Client: The target is a DUF6434 domain-containing protein from Pseudomonadota.

Target sequence: MKFDWHGGVISRTTLVDSAYKNTQNVRRFLSHQCGPEFKFDRDLMAWIRNGVEKNMGDVVDEWTRRRTTAQD

Starting antibody Fv: VH: EVQLVQSGAEVKKPGSSVKVSCKASGGSLLDYGISWVRQAPGQGLEWMGGIFLFFNSINYAQKFQGRVTITADESTSTAYMELSSLRSEDTAVYYCARDAISDDDEDGSWGQGTLVTVSS VL: NFMLTQPHSVSESPGKTVTISCTRSSGSIGINDVYWYQQRPGSAPTTVIYRNNKRPSGVPDRFSGSIDSSSNSASLTISGLKTEDEADYYCQSTDDSTDSAVFGGGTKLTVL

Predicted structure:
């Protein structure tokens, strides 16, 4: 059973599955969690789909980590 | 900068098929999605479908489901749209347009258009 | 499925400001990004606004886009109107349920 990335309710515990897409639903979730400066860049998108088991909370935390590292 | 160059105009008989190509230069199809949009004479823009190779995603407008096939050849950076069972109302200019995948990229490139004339 | 409704035509004098509306028939306009395209006669469309209010390189800042949730509409605003702005303008949004693009019917802008 695959998650509905267009209409499903996304939370930090939602697993990234093989149907994952950068939908508007996903963008709304990530913008809410990460703040208005959230952006999908190619490196983050590739990391999201890299085959390593992760949830949407991990995506939030990884974006935050990358942003903090870039500013340092 | 990515440029989109489409194949030349075609004249087709009713009942046949047409395949229009859209070659992206200056970039990779993995960096962008490609949408297909048509415009009949004197009419507005009508979305037919699109392909995002990065997401392994192909989507078709319901009106064209079953008649349209969108494909891409990553090695030549070329997308294709094939419309089958042509009718006179399929006479239109067919455009490809790129959709940015990354938020750091701008949407903005359209192909020059391909006139397809379906005449009896 | 939803429709995007635009006025058939608008007109305004050079130097003035015009606003072209794009009203969504069902669901919130704010759920999906809105795009605006300019098409001069005999030419391919060009993008003037993407993702609600962003301008591609080369598009003058007198073009702006906005969203109004109370009227469930998007707007393209062109200030300092020039005769070269005379064109057809289309809005476009996404129907998430089918992963489809939806275009408005287009607005013919006449600069008098």
């Amino acid at each position: 059973m695959k998650f509905d990335w267009h209409g499903g309710v996304i939370s930090r515990t939602t697993l990234v599955d093989s149907a994952y897409k950068n939908t508007q639903n996903v963008r709304r979730f990530l913008s809410h969690q990460c703040g208005p400066e959230f952006k999908f860049d190619r490196d983050l998108m590739a990391w999201i789909r890299n085959g390593v088991e992760k949830n949407m909370g991990d995506v939030v935390d990884e974006w935050t980590r990358r942003r903090t590292t870039a500013q340092d | 900068e990515v440029q989109l160059v489409q194949s030349g105009a075609e004249v087709k008989k009713p009942g046949s098929s047409v395949k229009v190509s859209c070659k992206a230069s200056g970039g990779s199809l993995l960096d962008y999605g490609i949408s297909w949009v048509r415009q009949a004479p004197g009419q507005g823009l009508e979305w037919m479908g699109g392909i995002f190779l990065f997401f392994n995603s192909i989507n078709y407008a319901q009106k064209f489901q079953g008649r349209v096939t969108i494909t891409a050849d990553e090695s030549t950076s070329t997308a294709y749209m094939e419309l089958s069972s042509l009718r006179s109302e399929d006479t239109a200019v067919y455009y490809c347009a790129r959709d940015a995948i990354s938020d750091d990229d701008e949407d903005g490139s359209w192909g020059q258009g391909t006139l397809v004339t379906v005449s009896s | 499925n939803f429709m995007l409704t635009q006025p058939h035509s608008v007109s305004e004098s050079p130097g003035k400001t015009v606003t072209i509306s794009c009203t969504r028939s069902s669901g919130s306009i704010g759920i999906n990004d809105v795009y605006w395209y300019q098409q001069r006669p005999g030419s391919a469309p060009t993008t003037v606004i993407y993702r609600n209010n962003k301008r591609p390189s080369g598009v003058p800042d007198r073009f702006s886009g906005s969203i109004d949730s109370s009227s469930n509409s998007a707007s393209l605003t062109i200030s300092g109107l020039k005769t070269e702005d005379e064109a057809d303008y289309y809005c476009q949004s996404t129907d998430d349920s089918t992963d489809s693009a939806v275009f408005g019917g287009g607005t013919k802008l006449t600069v008098l």

Consultant: All structures and binding outcomes here are computed, not measured.

Client: Numbering sequentially along each chain, what do heavy-chain F54->A and I101->M do?

Consultant: The design comes out behind the starting baseline in the prediction. Both original residues rest against target M45, and F54 also meets target R49. The variant has no reliable pose. Alanine probably sacrifices hydrophobic packing, though methionine may contribute to the loss.

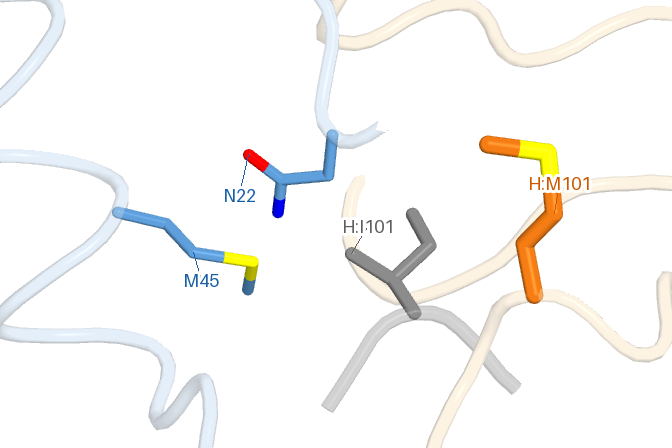
Heavy-chain I101->M is overlaid on the earlier pose near target N22 and M45, with the old side chain gray, the new orange and target residues blue. Each close-up shows one of several predicted models, with close polar atoms joined by dashes; the text goes by what most predictions agree on, which may be fewer bonds.

Client: What about light-chain N53->D and D99->E?

Consultant: This pair comes out ahead in the prediction and becomes the baseline. Position 53 has no lasting target contact either way. E99 keeps the salt bridge to target K21 and the packing against target H6, and adds a hydrogen bond to H6, plausibly through its longer reach. Nearby contacts shift too, so the credit is uncertain.

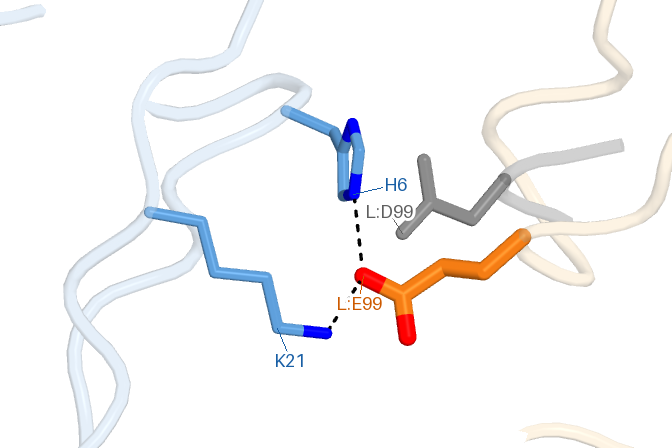
Light-chain D99->E is shown with target H6 and K21.

Client: And heavy-chain F55->L with light-chain E99->G?

Consultant: The prediction puts that behind the baseline. F55 lies against target Y20, K21, N22 and R49. With no dependable new pose, I can only infer that leucine covers less of this patch, while glycine gives up the charge pairing with target K21.

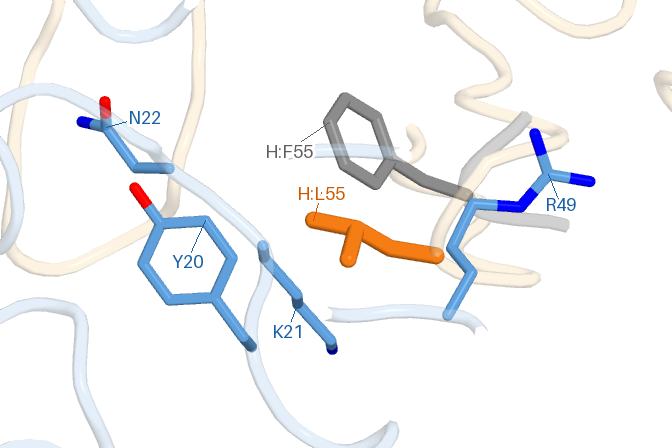
Heavy-chain F55->L is shown with target Y20, K21, N22 and R49.

Client: How do heavy-chain D104->R and light-chain D33->Y fare?

Consultant: They come out far behind in the prediction. D104 forms a salt bridge with target K39, and D33 hydrogen-bonds to target Q24. The variant cannot be placed reliably; arginine may repel the lysine, and tyrosine may crowd the glutamine.

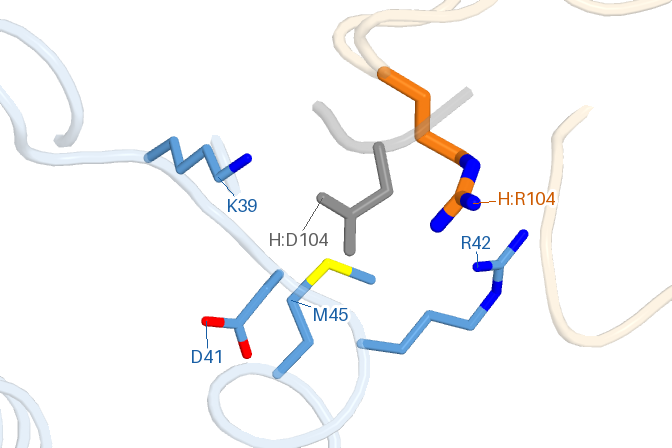
Heavy-chain D104->R is overlaid on the earlier pose near target K39, D41, R42 and M45.

Client: What happens with heavy-chain D104->P and light-chain E99->K?

Consultant: The design lands far behind in the prediction. The original acids pair with target K39 and K21, respectively, and no convincing pose emerges without them. Proline could distort CDR-H3, while lysine would bring positive charge toward K21.

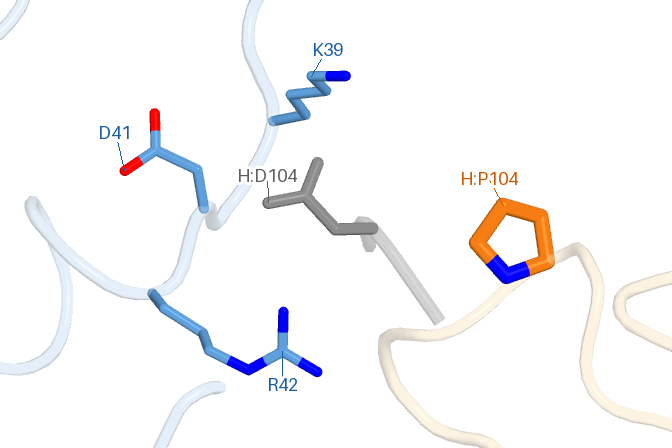
Heavy-chain D104->P is overlaid on the earlier pose near target K39, D41 and R42.

Client: How about heavy-chain D105->E and light-chain D33->S?

Consultant: In the prediction, they fall far behind. D105 pairs with target R42, and D33 bonds to target Q24. The new contacts are uncertain, but serine may be too short, and glutamate keeps the charge while altering its reach.

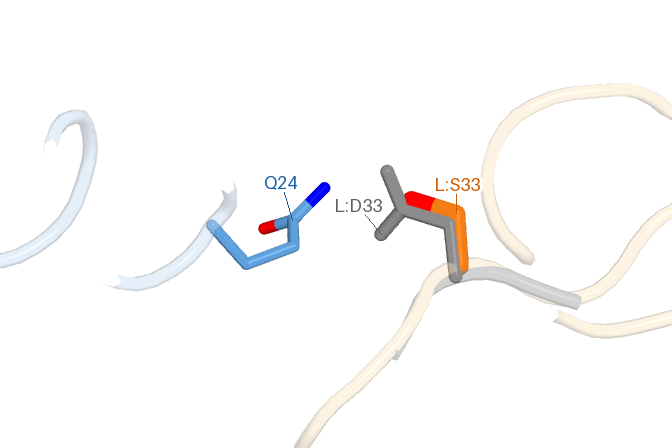
Light-chain D33->S is overlaid on the earlier pose near target Q24.

Client: What do heavy-chain F52->D and F54->W give?

Consultant: They come out ahead in the prediction, and both join the baseline. In CDR-H2, tryptophan packs against target M45 and A46, where phenylalanine meets M45 and R49. Position 52 makes no stable target contact before or after, and heavy-chain D104 loses its salt bridge to target K39. The broader ring may suit this nonpolar helical surface, although its effect is not isolated.

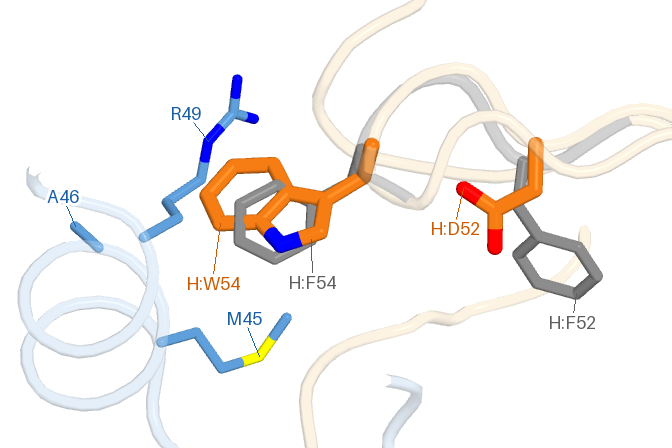
Heavy-chain F54->W and F52->D are shown with target M45, A46 and R49.

Client: And heavy-chain S57->D with S102->G?

Consultant: That design trails far behind in the prediction. S57 hydrogen-bonds to target K21, and S102 to the backbone of target F40. No trustworthy pose remains. Glycine removes the bonding hydroxyl and may loosen CDR-H3, while aspartate's part is unclear.

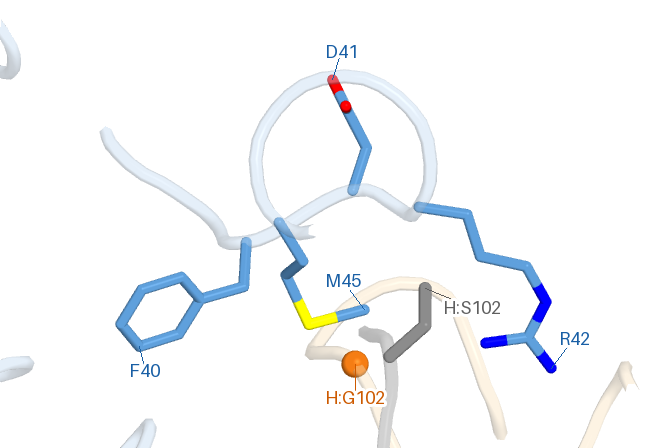
Heavy-chain S102->G is shown with target F40, D41, R42 and M45.

Client: What about heavy-chain I101->E and light-chain E99->H?

Consultant: The prediction leaves them far behind. I101 touches target M45, and its backbone bonds to target N22. The variant's placement is unresolved, but glutamate probably suits methionine poorly, and histidine lacks the negative charge that complements target K21.

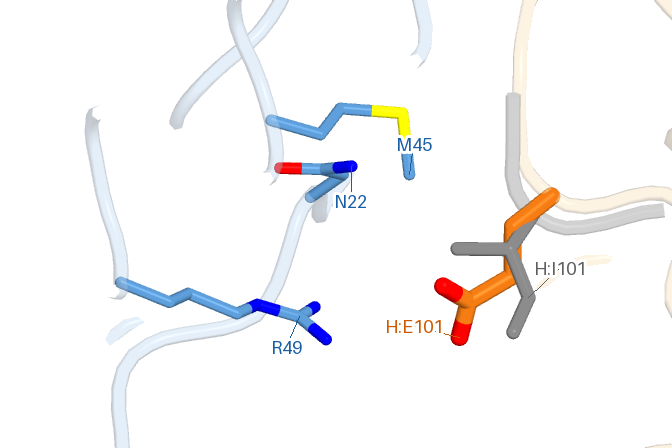
Heavy-chain I101->E is shown with target N22, M45 and R49.

Client: How do heavy-chain D105->G and light-chain E99->D compare?

Consultant: They come out behind in the prediction. Glycine loses the salt bridge to target R42. D99 still pairs with target K21 but no longer engages target H6. Heavy-chain S102 also loses its bond to target F40, so several losses could contribute.

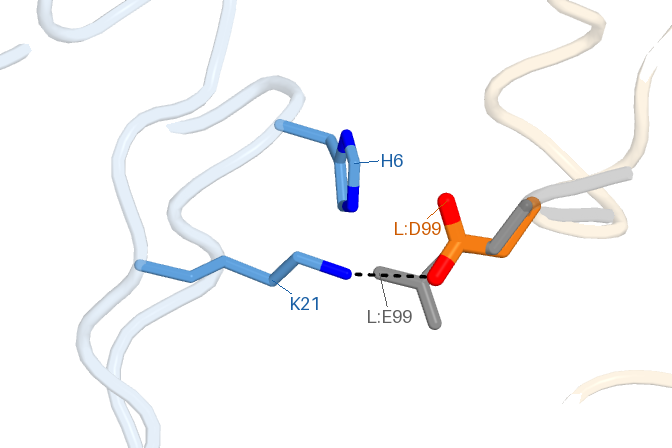
Light-chain E99->D is shown with target H6 and K21.

Client: What follows from heavy-chain D103->Y and D105->Y?

Consultant: This design ends up far behind in the prediction. D103 forms a salt bridge with target R27, packs against target K39 and F40, and hydrogen-bonds to the F40 backbone. D105 pairs with target R42. The tyrosines yield no credible pose, plausibly because they replace compact charges with bulky neutral rings.

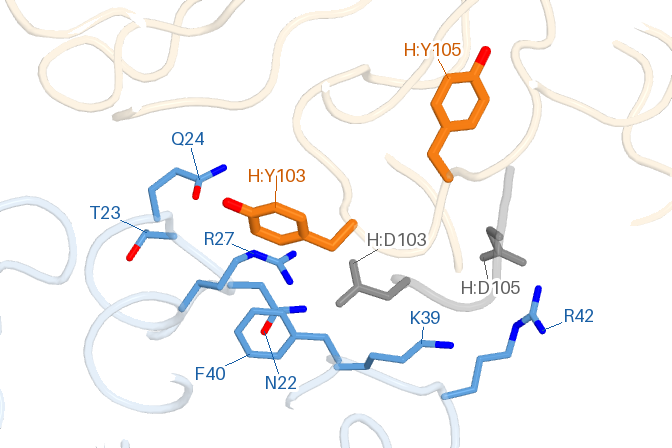
Heavy-chain D103->Y and D105->Y are overlaid on the earlier pose near target R27, K39, F40 and R42.

Client: And heavy-chain D105->E with light-chain D96->F?

Consultant: The pair comes out behind in the prediction. E105 retains the salt bridge to target R42, and F96 rests against target H6 as aspartate does. These contacts do not explain the result, though the loss of heavy-chain S102's bond to target F40 might matter.

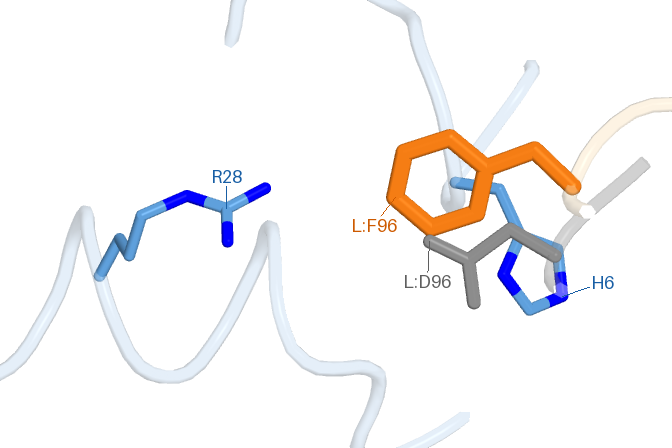
Light-chain D96->F is shown with target H6 and R28.

Client: What about heavy-chain D104->T and light-chain D96->N?

Consultant: The prediction places them far behind. In this baseline, D104 lies against target D41 and R42 and bonds to the R42 backbone, while D96 touches target H6. The variant has no settled pose. Removing both negative charges may weaken attraction to this basic site.

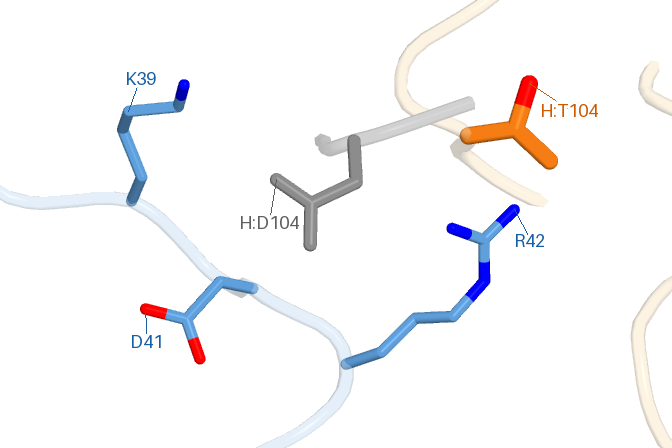
Heavy-chain D104->T is overlaid on the earlier pose near target K39, D41 and R42.

Client: How do heavy-chain L30->S and light-chain N32->D fare?

Consultant: They come out ahead in the prediction and enter the baseline. Before and after, position 30 has no persistent target contact and position 32 only grazes target Q24, so direct contacts offer no explanation. The effect may be indirect: the backbones of heavy-chain D31 and light-chain I31 gain hydrogen bonds to target R42 and Q24, respectively, although other bonds disappear.

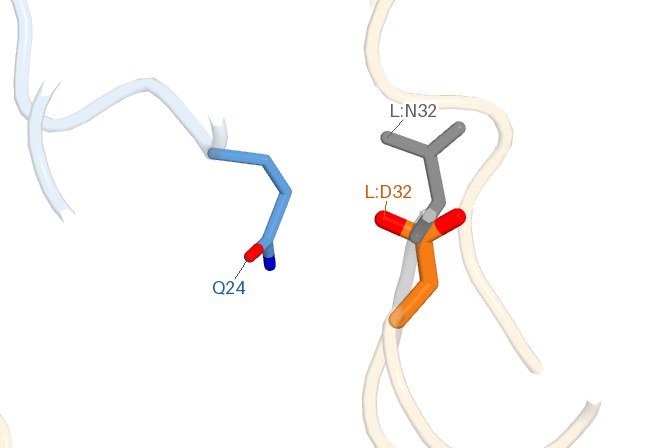
Light-chain N32->D is shown with target Q24.

Client: And heavy-chain W54->F with light-chain E99->D?

Consultant: That comes out behind in the prediction, so the baseline stands. Phenylalanine packs against target M45 and R49 but gives up the contact with target A46 and a backbone bond to R49. D99 keeps its polar links to target H6 and K21 but loses packing against both. The larger side chains seem to fit more closely.

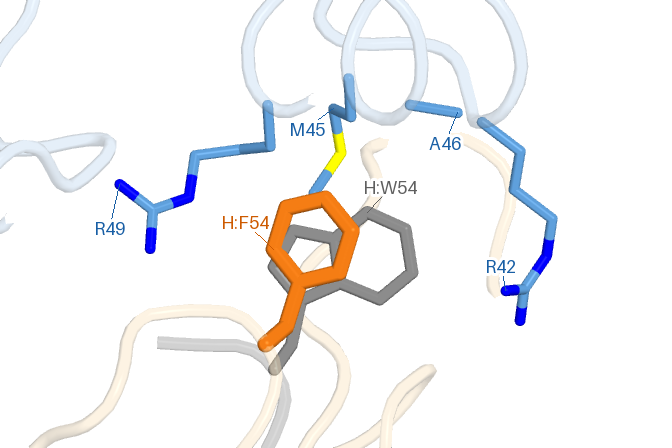
Heavy-chain W54->F is shown with target R42, M45, A46 and R49.

Client: Which design is best overall?

Consultant: The one carrying heavy-chain L30->S, F52->D and F54->W with light-chain N32->D, N53->D and D99->E. It comes out far ahead of the start in the prediction, with moderate confidence in its modelled interface.

Final sequence: VH: EVQLVQSGAEVKKPGSSVKVSCKASGGSLSDYGISWVRQAPGQGLEWMGGIDLWFNSINYAQKFQGRVTITADESTSTAYMELSSLRSEDTAVYYCARDAISDDDEDGSWGQGTLVTVSS VL: NFMLTQPHSVSESPGKTVTISCTRSSGSIGIDDVYWYQQRPGSAPTTVIYRNDKRPSGVPDRFSGSIDSSSNSASLTISGLKTEDEADYYCQSTDDSTESAVFGGGTKLTVL

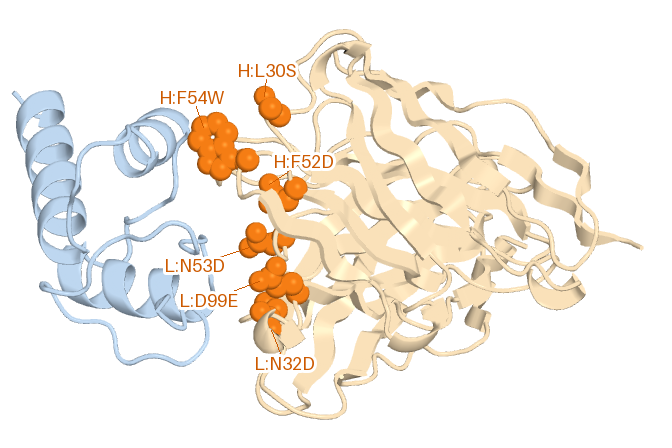
The final complex shows the target in pale blue, the binder in pale orange and side chains differing from the start as orange spheres.

Client: What does this target want from a binder?

Consultant: The changes come in pairs, so individual preferences are inferences. The predictions favor acids facing the target's basic residues: heavy-chain D103, D104 and D105 toward target R27, K39 and R42, and light-chain E99 toward target K21 and H6. Light-chain D96 adds polar contacts with target H6 and Q24.

They also favor hydrophobic cover for target M45 from heavy-chain W54 and I101, an aromatic heavy-chain F55 against target Y20 to N22, and the small hydroxyl of heavy-chain S102 at the target F40 backbone.

The predictions argue against neutralizing or reversing those acids, shrinking the contacting rings, putting charge beside target M45, replacing light-chain D33, or introducing glycine or proline into the contacting stretch of CDR-H3. Length appears to matter as well as charge, with glutamate favored at light-chain 99 and aspartate at heavy-chain 105.